# Substitutions in a minibinder designed against a DUF721 domain-containing protein

Target, a DUF721 domain-containing protein from the Bacteroidota/Chlorobiota group: MKTSSPKPFSSILETVIQNLGIGGKLKKAEAMDKWAEVVGEQIGRVTAPVRIEGETLVVHVTSSAWRNELVFLKKELITKVNNSVGQEIIKEIIFR

Starting design, an 88-residue minibinder: SPEERRIEREVLKYFLKAVLAAERGDREAARRYGKKVLELAKELREKFGKEEEEKKVKLIIRIVFAGDSPEEREARRKLREILMRALQ

Structure prediction before any mutation:
């Protein structure tokens, strides 16, 4: 006995949320608001999050010396940002 | 359960009616249908413990029907397509 696969209600709602980017937009805004808290005072004073494009966080850095050092901390910072919002919203940081 | 599935389908049906009314410019009908969606979602929470589903319905309505910007019109169009497919 074969049935058509009726779409579960919760799956339909999740499809809407994902296609409209509603949950993702809120989490991205939260992550950017929390940047200074997450990275600490020293890094926060020399950086500013600019935007998140896809899964890439773009961060402005005020000096080239700090930009070079932050590249070595990239993985740790990605982990901290994602932990701050409880999901993996970024995979990459670009320091510019 | 059959009652739960019936209410869920009514939520989707009234969602679609709200979107169609908004697309034709019938703001009062869109508001009325959206209110019905919220009432049915509340019933799902109260009768079947569907708190997370009610929260999602409220979030979608707030964002999709907040105004009439080009972005909101595009969101309603995508919602219509998803709902029409789900109700086949």
């Amino acid at each position: 006995m074969k049935t058509s696969s009726p779409k579960p209600f919760s799956s339909i709602l999740e499809t809407v949320i994902q296609n409209l980017g509603i949950g993702g937009k809120l989490k991205k805004a939260e992550a950017m608001d929390k940047w200074a808290e997450v990275v600490g005072e020293q890094i926060g004073r020399v950086t500013a999050p600019v935007r998140i494009e896809g899964e890439t966080l773009v961060v402005h850095v005020t000096s080239s010396a700090w930009r070079n050092e932050l590249v070595f901390l990239k993985k740790e910072l990605i982990t901290k940002v994602n932990n701050s919002v409880g999901q993996e919203i970024i995979k990459e940081i670009i320091f510019r | 359960s059959p009652e739960e599935r019936r209410i869920e389908r009514e939520v989707l049906k009234y969602f679609l009616k709200a979107v169609l009314a908004a697309e034709r410019g019938d703001r009062e009908a869109a508001r009325r249908y959206g209110k019905k969606v919220l009432e049915l979602a509340k019933e799902l929470r109260e009768k079947f413990g569907k708190e997370e589903e009610e929260k999602k319905v409220k979030l979608i309505i707030r964002i999709v029907f907040a105004g009439d910007s080009p972005e909101e019109r595009e969101a309603r169009r995508k919602l219509r397509e998803i709902l029409m497919r789900a109700l086949q």

The site lay on the target's helical surface between F9 and D33, which included both nonpolar and charged side chains. All structures and changes in binding were computed rather than measured. Each trial altered the binder and was compared with the parent, the best design up to that point. The starting design had no reliably modelled binding position.

Trial 1. Substituting E to Q at position 10 left predicted affinity about the same. The change removed a negative charge from helix 1, but Q10 formed no consistent contact with the target. The starting design remained the parent.

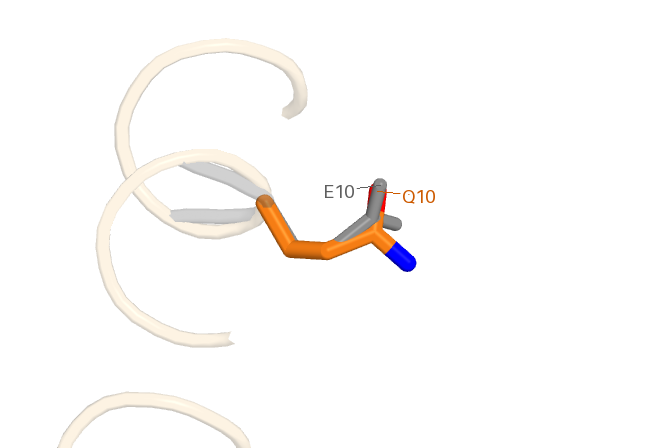
E to Q at position 10, with the old binder overlaid on the new pose, the old side chain gray and the new one orange; target residues, blue in close-ups, are too distant to appear. These views use one predicted model apiece and draw its polar contacts as dashes; the text goes by what most predictions agree on, which may be fewer bonds.

Trial 2. Modeling suggested that, upon changing E to R at position 8, the binder lost affinity. The substitution reversed a charge in helix 1. Neither design could be placed reliably on the target, so contacts did not explain the loss. R8 was discarded.

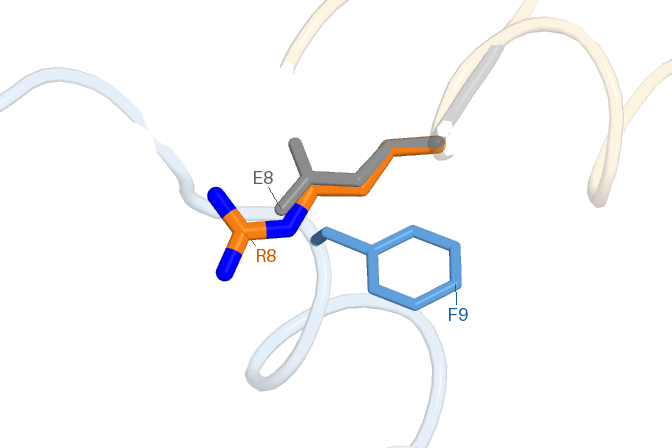
E to R at position 8 near target F9, with the old binder overlaid on the new pose.

Trial 3. With L to M at position 12, binding was predicted to be maintained. In this variant, M12 in helix 1 lay against target F9 and I12. That nonpolar pairing offered no evident advantage over leucine, which was retained.

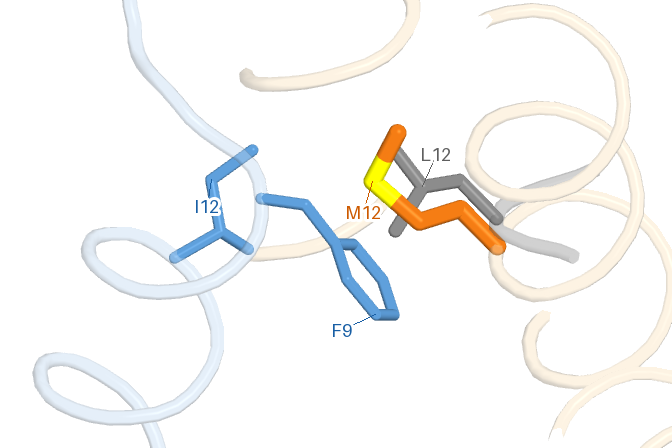
L to M at position 12, with target F9 and I12.

Trial 4. The paired substitutions I to M at position 63 and R to D at position 85 left predicted affinity essentially unchanged. M63 in helix 3 rested on target I22 and K25, while D85 in helix 4 formed a salt bridge with target K7. Although chemically reasonable, these contacts brought no net gain, and neither substitution was kept.

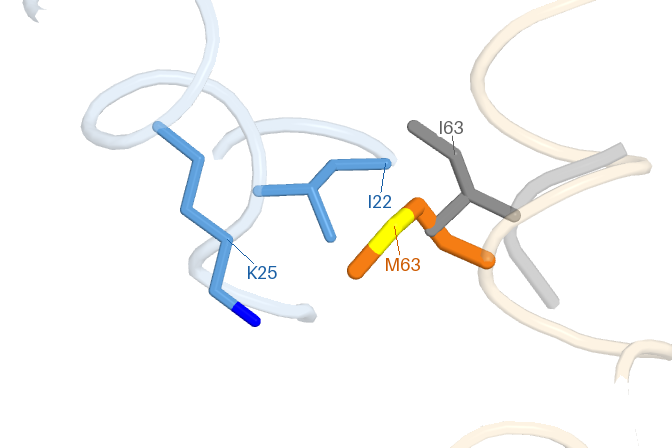
I to M at position 63, with target I22 and K25.

Trial 5. Modeling suggested that the binder retained its affinity upon changing E to Q at position 8 and K to Y at position 56. These replaced charged side chains with neutral ones in helices 1 and 3. The binding position remained uncertain, so no contacts could be assigned, and the parent was unchanged.

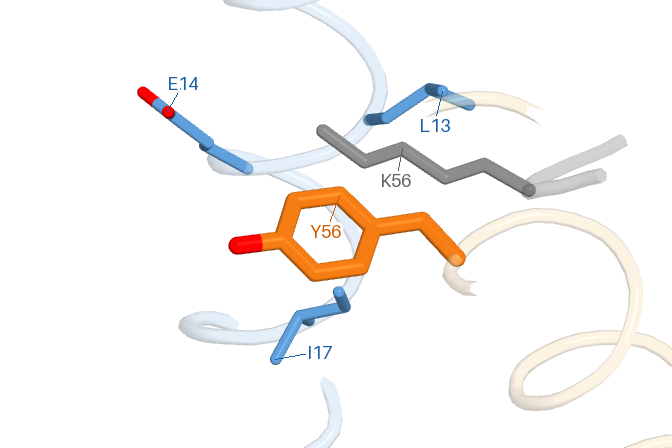
K to Y at position 56, with target L13, E14 and I17.

Trial 6. With A to M at position 41 and K to L at position 56, predicted binding was enhanced. Unlike the parent, this variant took up a defined position on the target. M41 in helix 2 met target F9, and L56 in helix 3 nestled against target L13, I17 and L26. Leucine plausibly suited that nonpolar patch better than charged lysine or the bulkier tyrosine of trial 5, although the contributions of M41 and L56 were not separated. This variant became the parent.

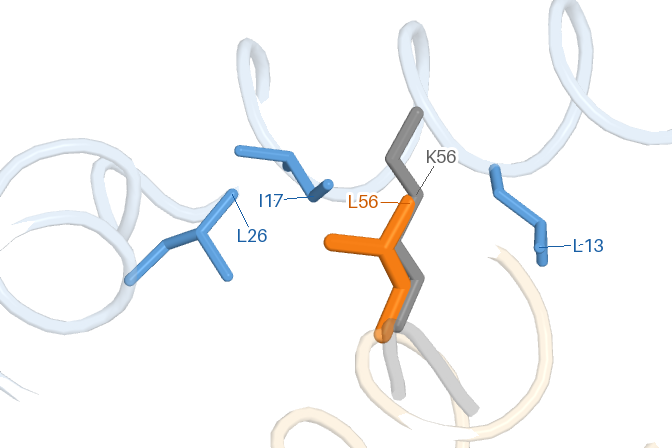
K to L at position 56, with target L13, I17 and L26 and the old binder overlaid on the new pose.

Trial 7. Substituting E to K at position 8 worsened predicted affinity. In the parent, E8 lay against target F9, whereas the variant could no longer be placed with confidence. Since arginine had also fared worse here, a positive charge appeared unfavorable, though the F9 contact alone did not explain why. E8 was retained.

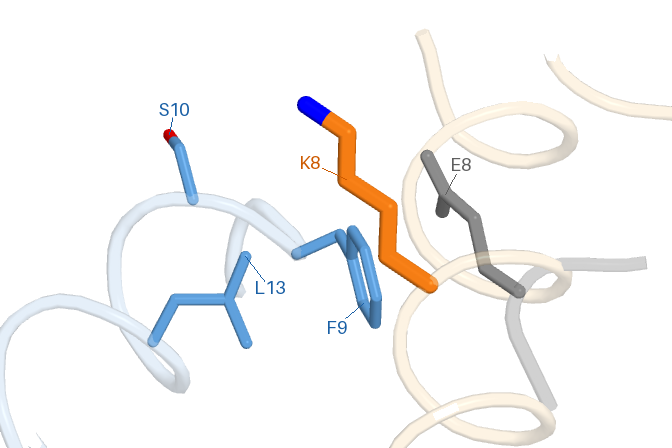
E to K at position 8, overlaid on the parent's pose, with target F9, S10 and L13.

Trial 8. Modeling suggested a large loss of affinity upon changing E to W at position 8 and I to Q at position 82. In the parent, E8 touched target F9, and I82 in helix 4 sat against target T15, V16 and N19. The variant had no dependable binding position. Either the bulky tryptophan or the polar glutamine near target V16 could have been responsible, and both were discarded.

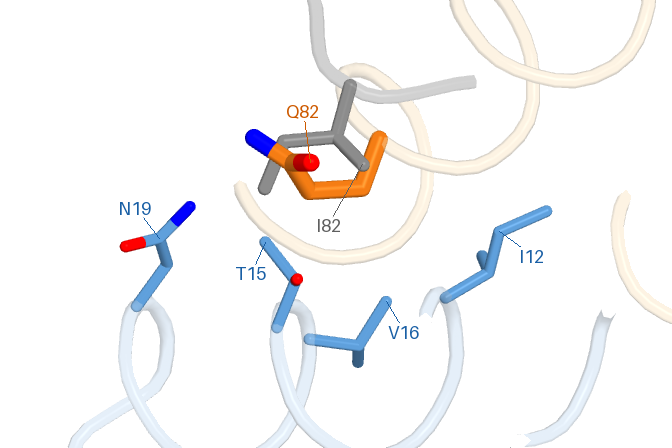
I to Q at position 82, with target I12, T15, V16 and N19.

Trial 9. With A to Y at position 75, predicted binding was greatly enhanced. A75 in helix 4 had only grazed target L20, while Y75 reached across target L20, I22 and K25. The ring probably covered nonpolar surface beyond alanine's reach, including the hydrocarbon portion of the lysine. Salt bridges also appeared from binder R62 to target D33 and from binder E71 to target K25, suggesting better seating of the surrounding interface. Y75 was carried into the new parent.

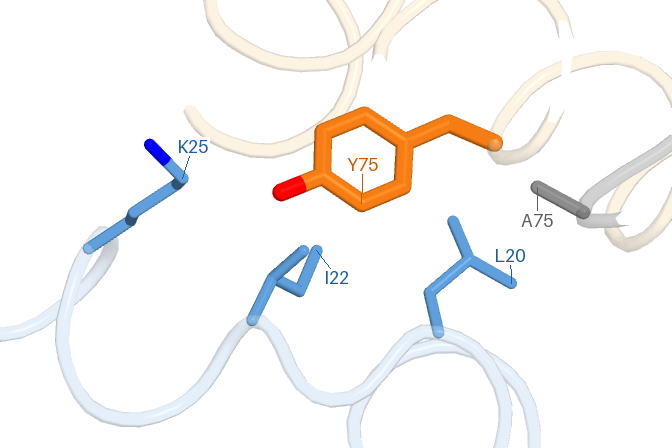
A to Y at position 75, with target L20, I22 and K25.

Trial 10. Substituting I to V at position 82 sharply worsened predicted affinity. I82 had fitted against target T15, V16 and N19, but with V82 the binder's placement became uncertain. Valine is also nonpolar and branched but is one carbon smaller, so the fit seemed to depend on isoleucine's reach. This was consistent with the loss in trial 8, and I82 was retained.

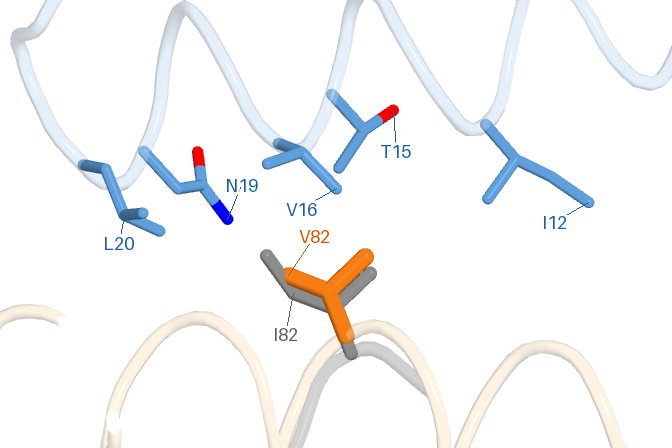
I to V at position 82, overlaid on the parent's pose, with target I12, T15, V16, N19 and L20.

Trial 11. Modeling suggested that affinity was retained upon changing R to E at position 5 and I to L at position 61. R5 in helix 1 had only brushed target P6, and E5 made no persistent contact. Neither residue at position 61, in helix 3, engaged the target consistently. Both positions appeared peripheral to binding, and the parent was unchanged.

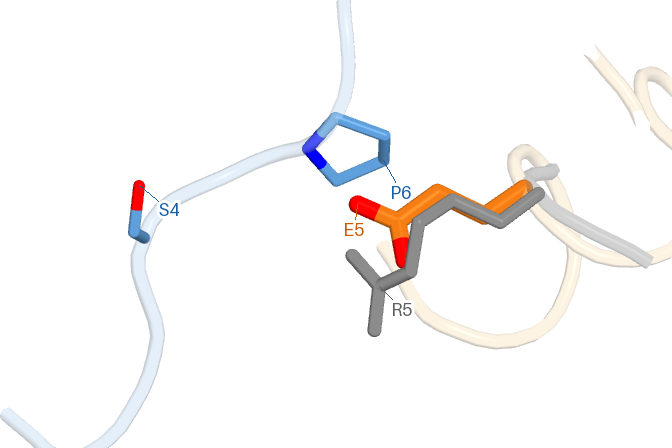
R to E at position 5, with target S4 and P6.

Trial 12. With E to R at position 53, predicted binding was greatly reduced. E53 in helix 3 had lain against target F9 and L13, whereas the variant lacked a well-defined binding position. The longer, positive arginine may have fitted poorly beside this nonpolar patch, although size and charge were not tested separately. E53 was retained.

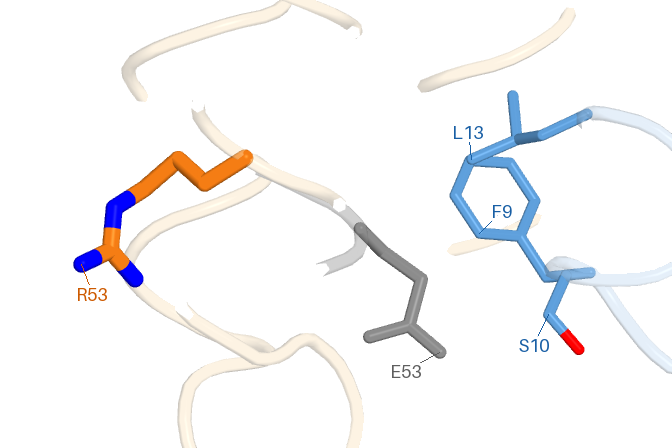
E to R at position 53, overlaid on the parent's pose, with target F9, S10 and L13.

Trial 13. Substituting E to F at position 71 greatly worsened predicted affinity. E71 in helix 4 had formed a salt bridge with target K25, which phenylalanine could not reproduce, and the variant was not reliably placed. The charge pairing probably helped anchor this part of the interface. F71 was discarded.

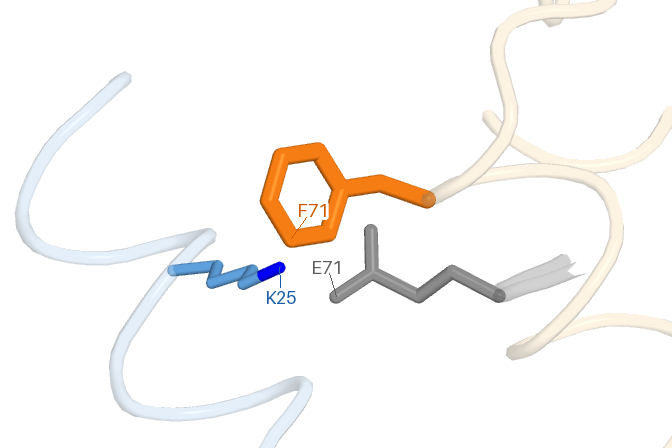
E to F at position 71, with target K25.

Trial 14. Modeling suggested that the binder gained affinity upon changing K to M at position 50 and L to R at position 59. K50, in a loop, had made no lasting contact, while M50 joined the side chains around target F9. In helix 3, L59 had touched target L26 and A29; R59 instead ran along target A29 and E30 and formed a salt bridge with target D33. Each new residue appeared to match its surroundings, nonpolar for M50 and acidic for R59, but neither was tested alone. Both entered the new parent.

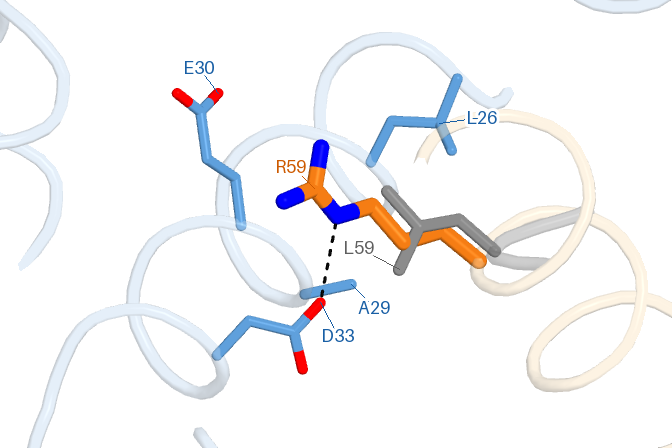
L to R at position 59, with target L26, A29, E30 and D33.

Trial 15. With R to H at position 59 and V to I at position 64, both in helix 3, predicted binding was reduced. H59 contacted target L26 and A29 rather than A29 and E30, and a hydrogen bond replaced the salt bridge to target D33. Binder R62 also lost its salt bridge to that residue. I64, like V64, only skimmed target L20. Weaker charge pairing with the shorter, mostly neutral histidine was the likelier cause, though it was not isolated. Neither substitution was kept.

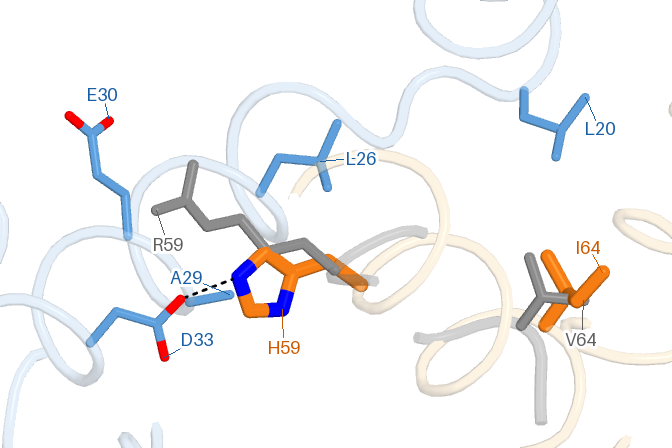
R to H at position 59 and V to I at position 64, with target L20, L26, A29, E30 and D33.

Trial 16. The substitutions E to Y at position 8 and A to S at position 86 left predicted affinity about the same. Y8 preserved the contact with target F9, and S86 in helix 4 preserved alanine's contact with target I12. Position 8 therefore did not seem to require a negative charge. The parent was unchanged.

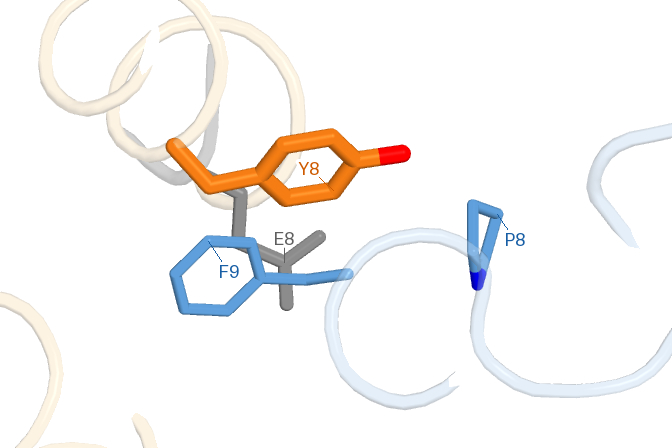
E to Y at position 8, with target P8 and F9.

The best design overall came from trial 14 and carried M41, M50, L56, R59 and Y75. Its interface was modelled with confidence, and its predicted binding was far better than that of the starting design.

Final design: SPEERRIEREVLKYFLKAVLAAERGDREAARRYGKKVLELMKELREKFGMEEEEKLVKRIIRIVFAGDSPEEREYRRKLREILMRALQ

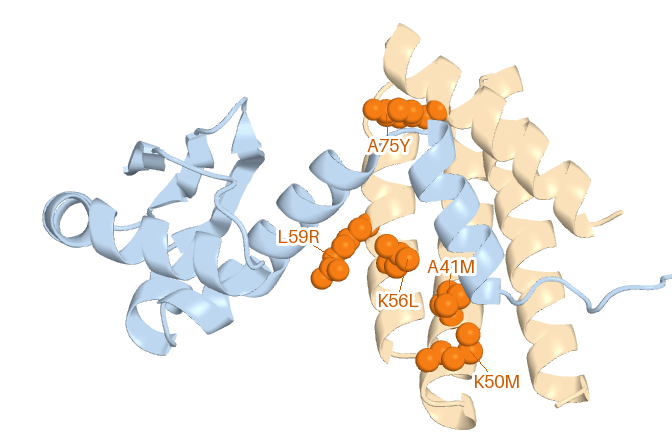
The final complex, with the target pale blue, the binder pale orange and side chains that differ from the start shown as orange spheres.

Overall, the predictions favored close nonpolar coverage of the target's helices. Target F9 was surrounded by binder E8, V11, L12, M41, M50 and E53. Binder L56, V57, I60, I63 and L79 covered the surface formed by target L13, V16, I17 and L26. The clearest single gain came from an aromatic residue, Y75, over target L20, I22 and K25, while position 82 favored the full length of isoleucine against target T15, V16 and N19.

The predictions also favored complementary charges beside this core: an acid at binder position 71 for target K25, and arginines at positions 59 and 62 for target D33. They argued against positive residues at binder positions 8 and 53, a smaller side chain at 82, and replacing the acid at 71 with a nonpolar ring. Glutamine at 82 and histidine at 59 also appeared unfavorable, though each was tested only alongside another substitution.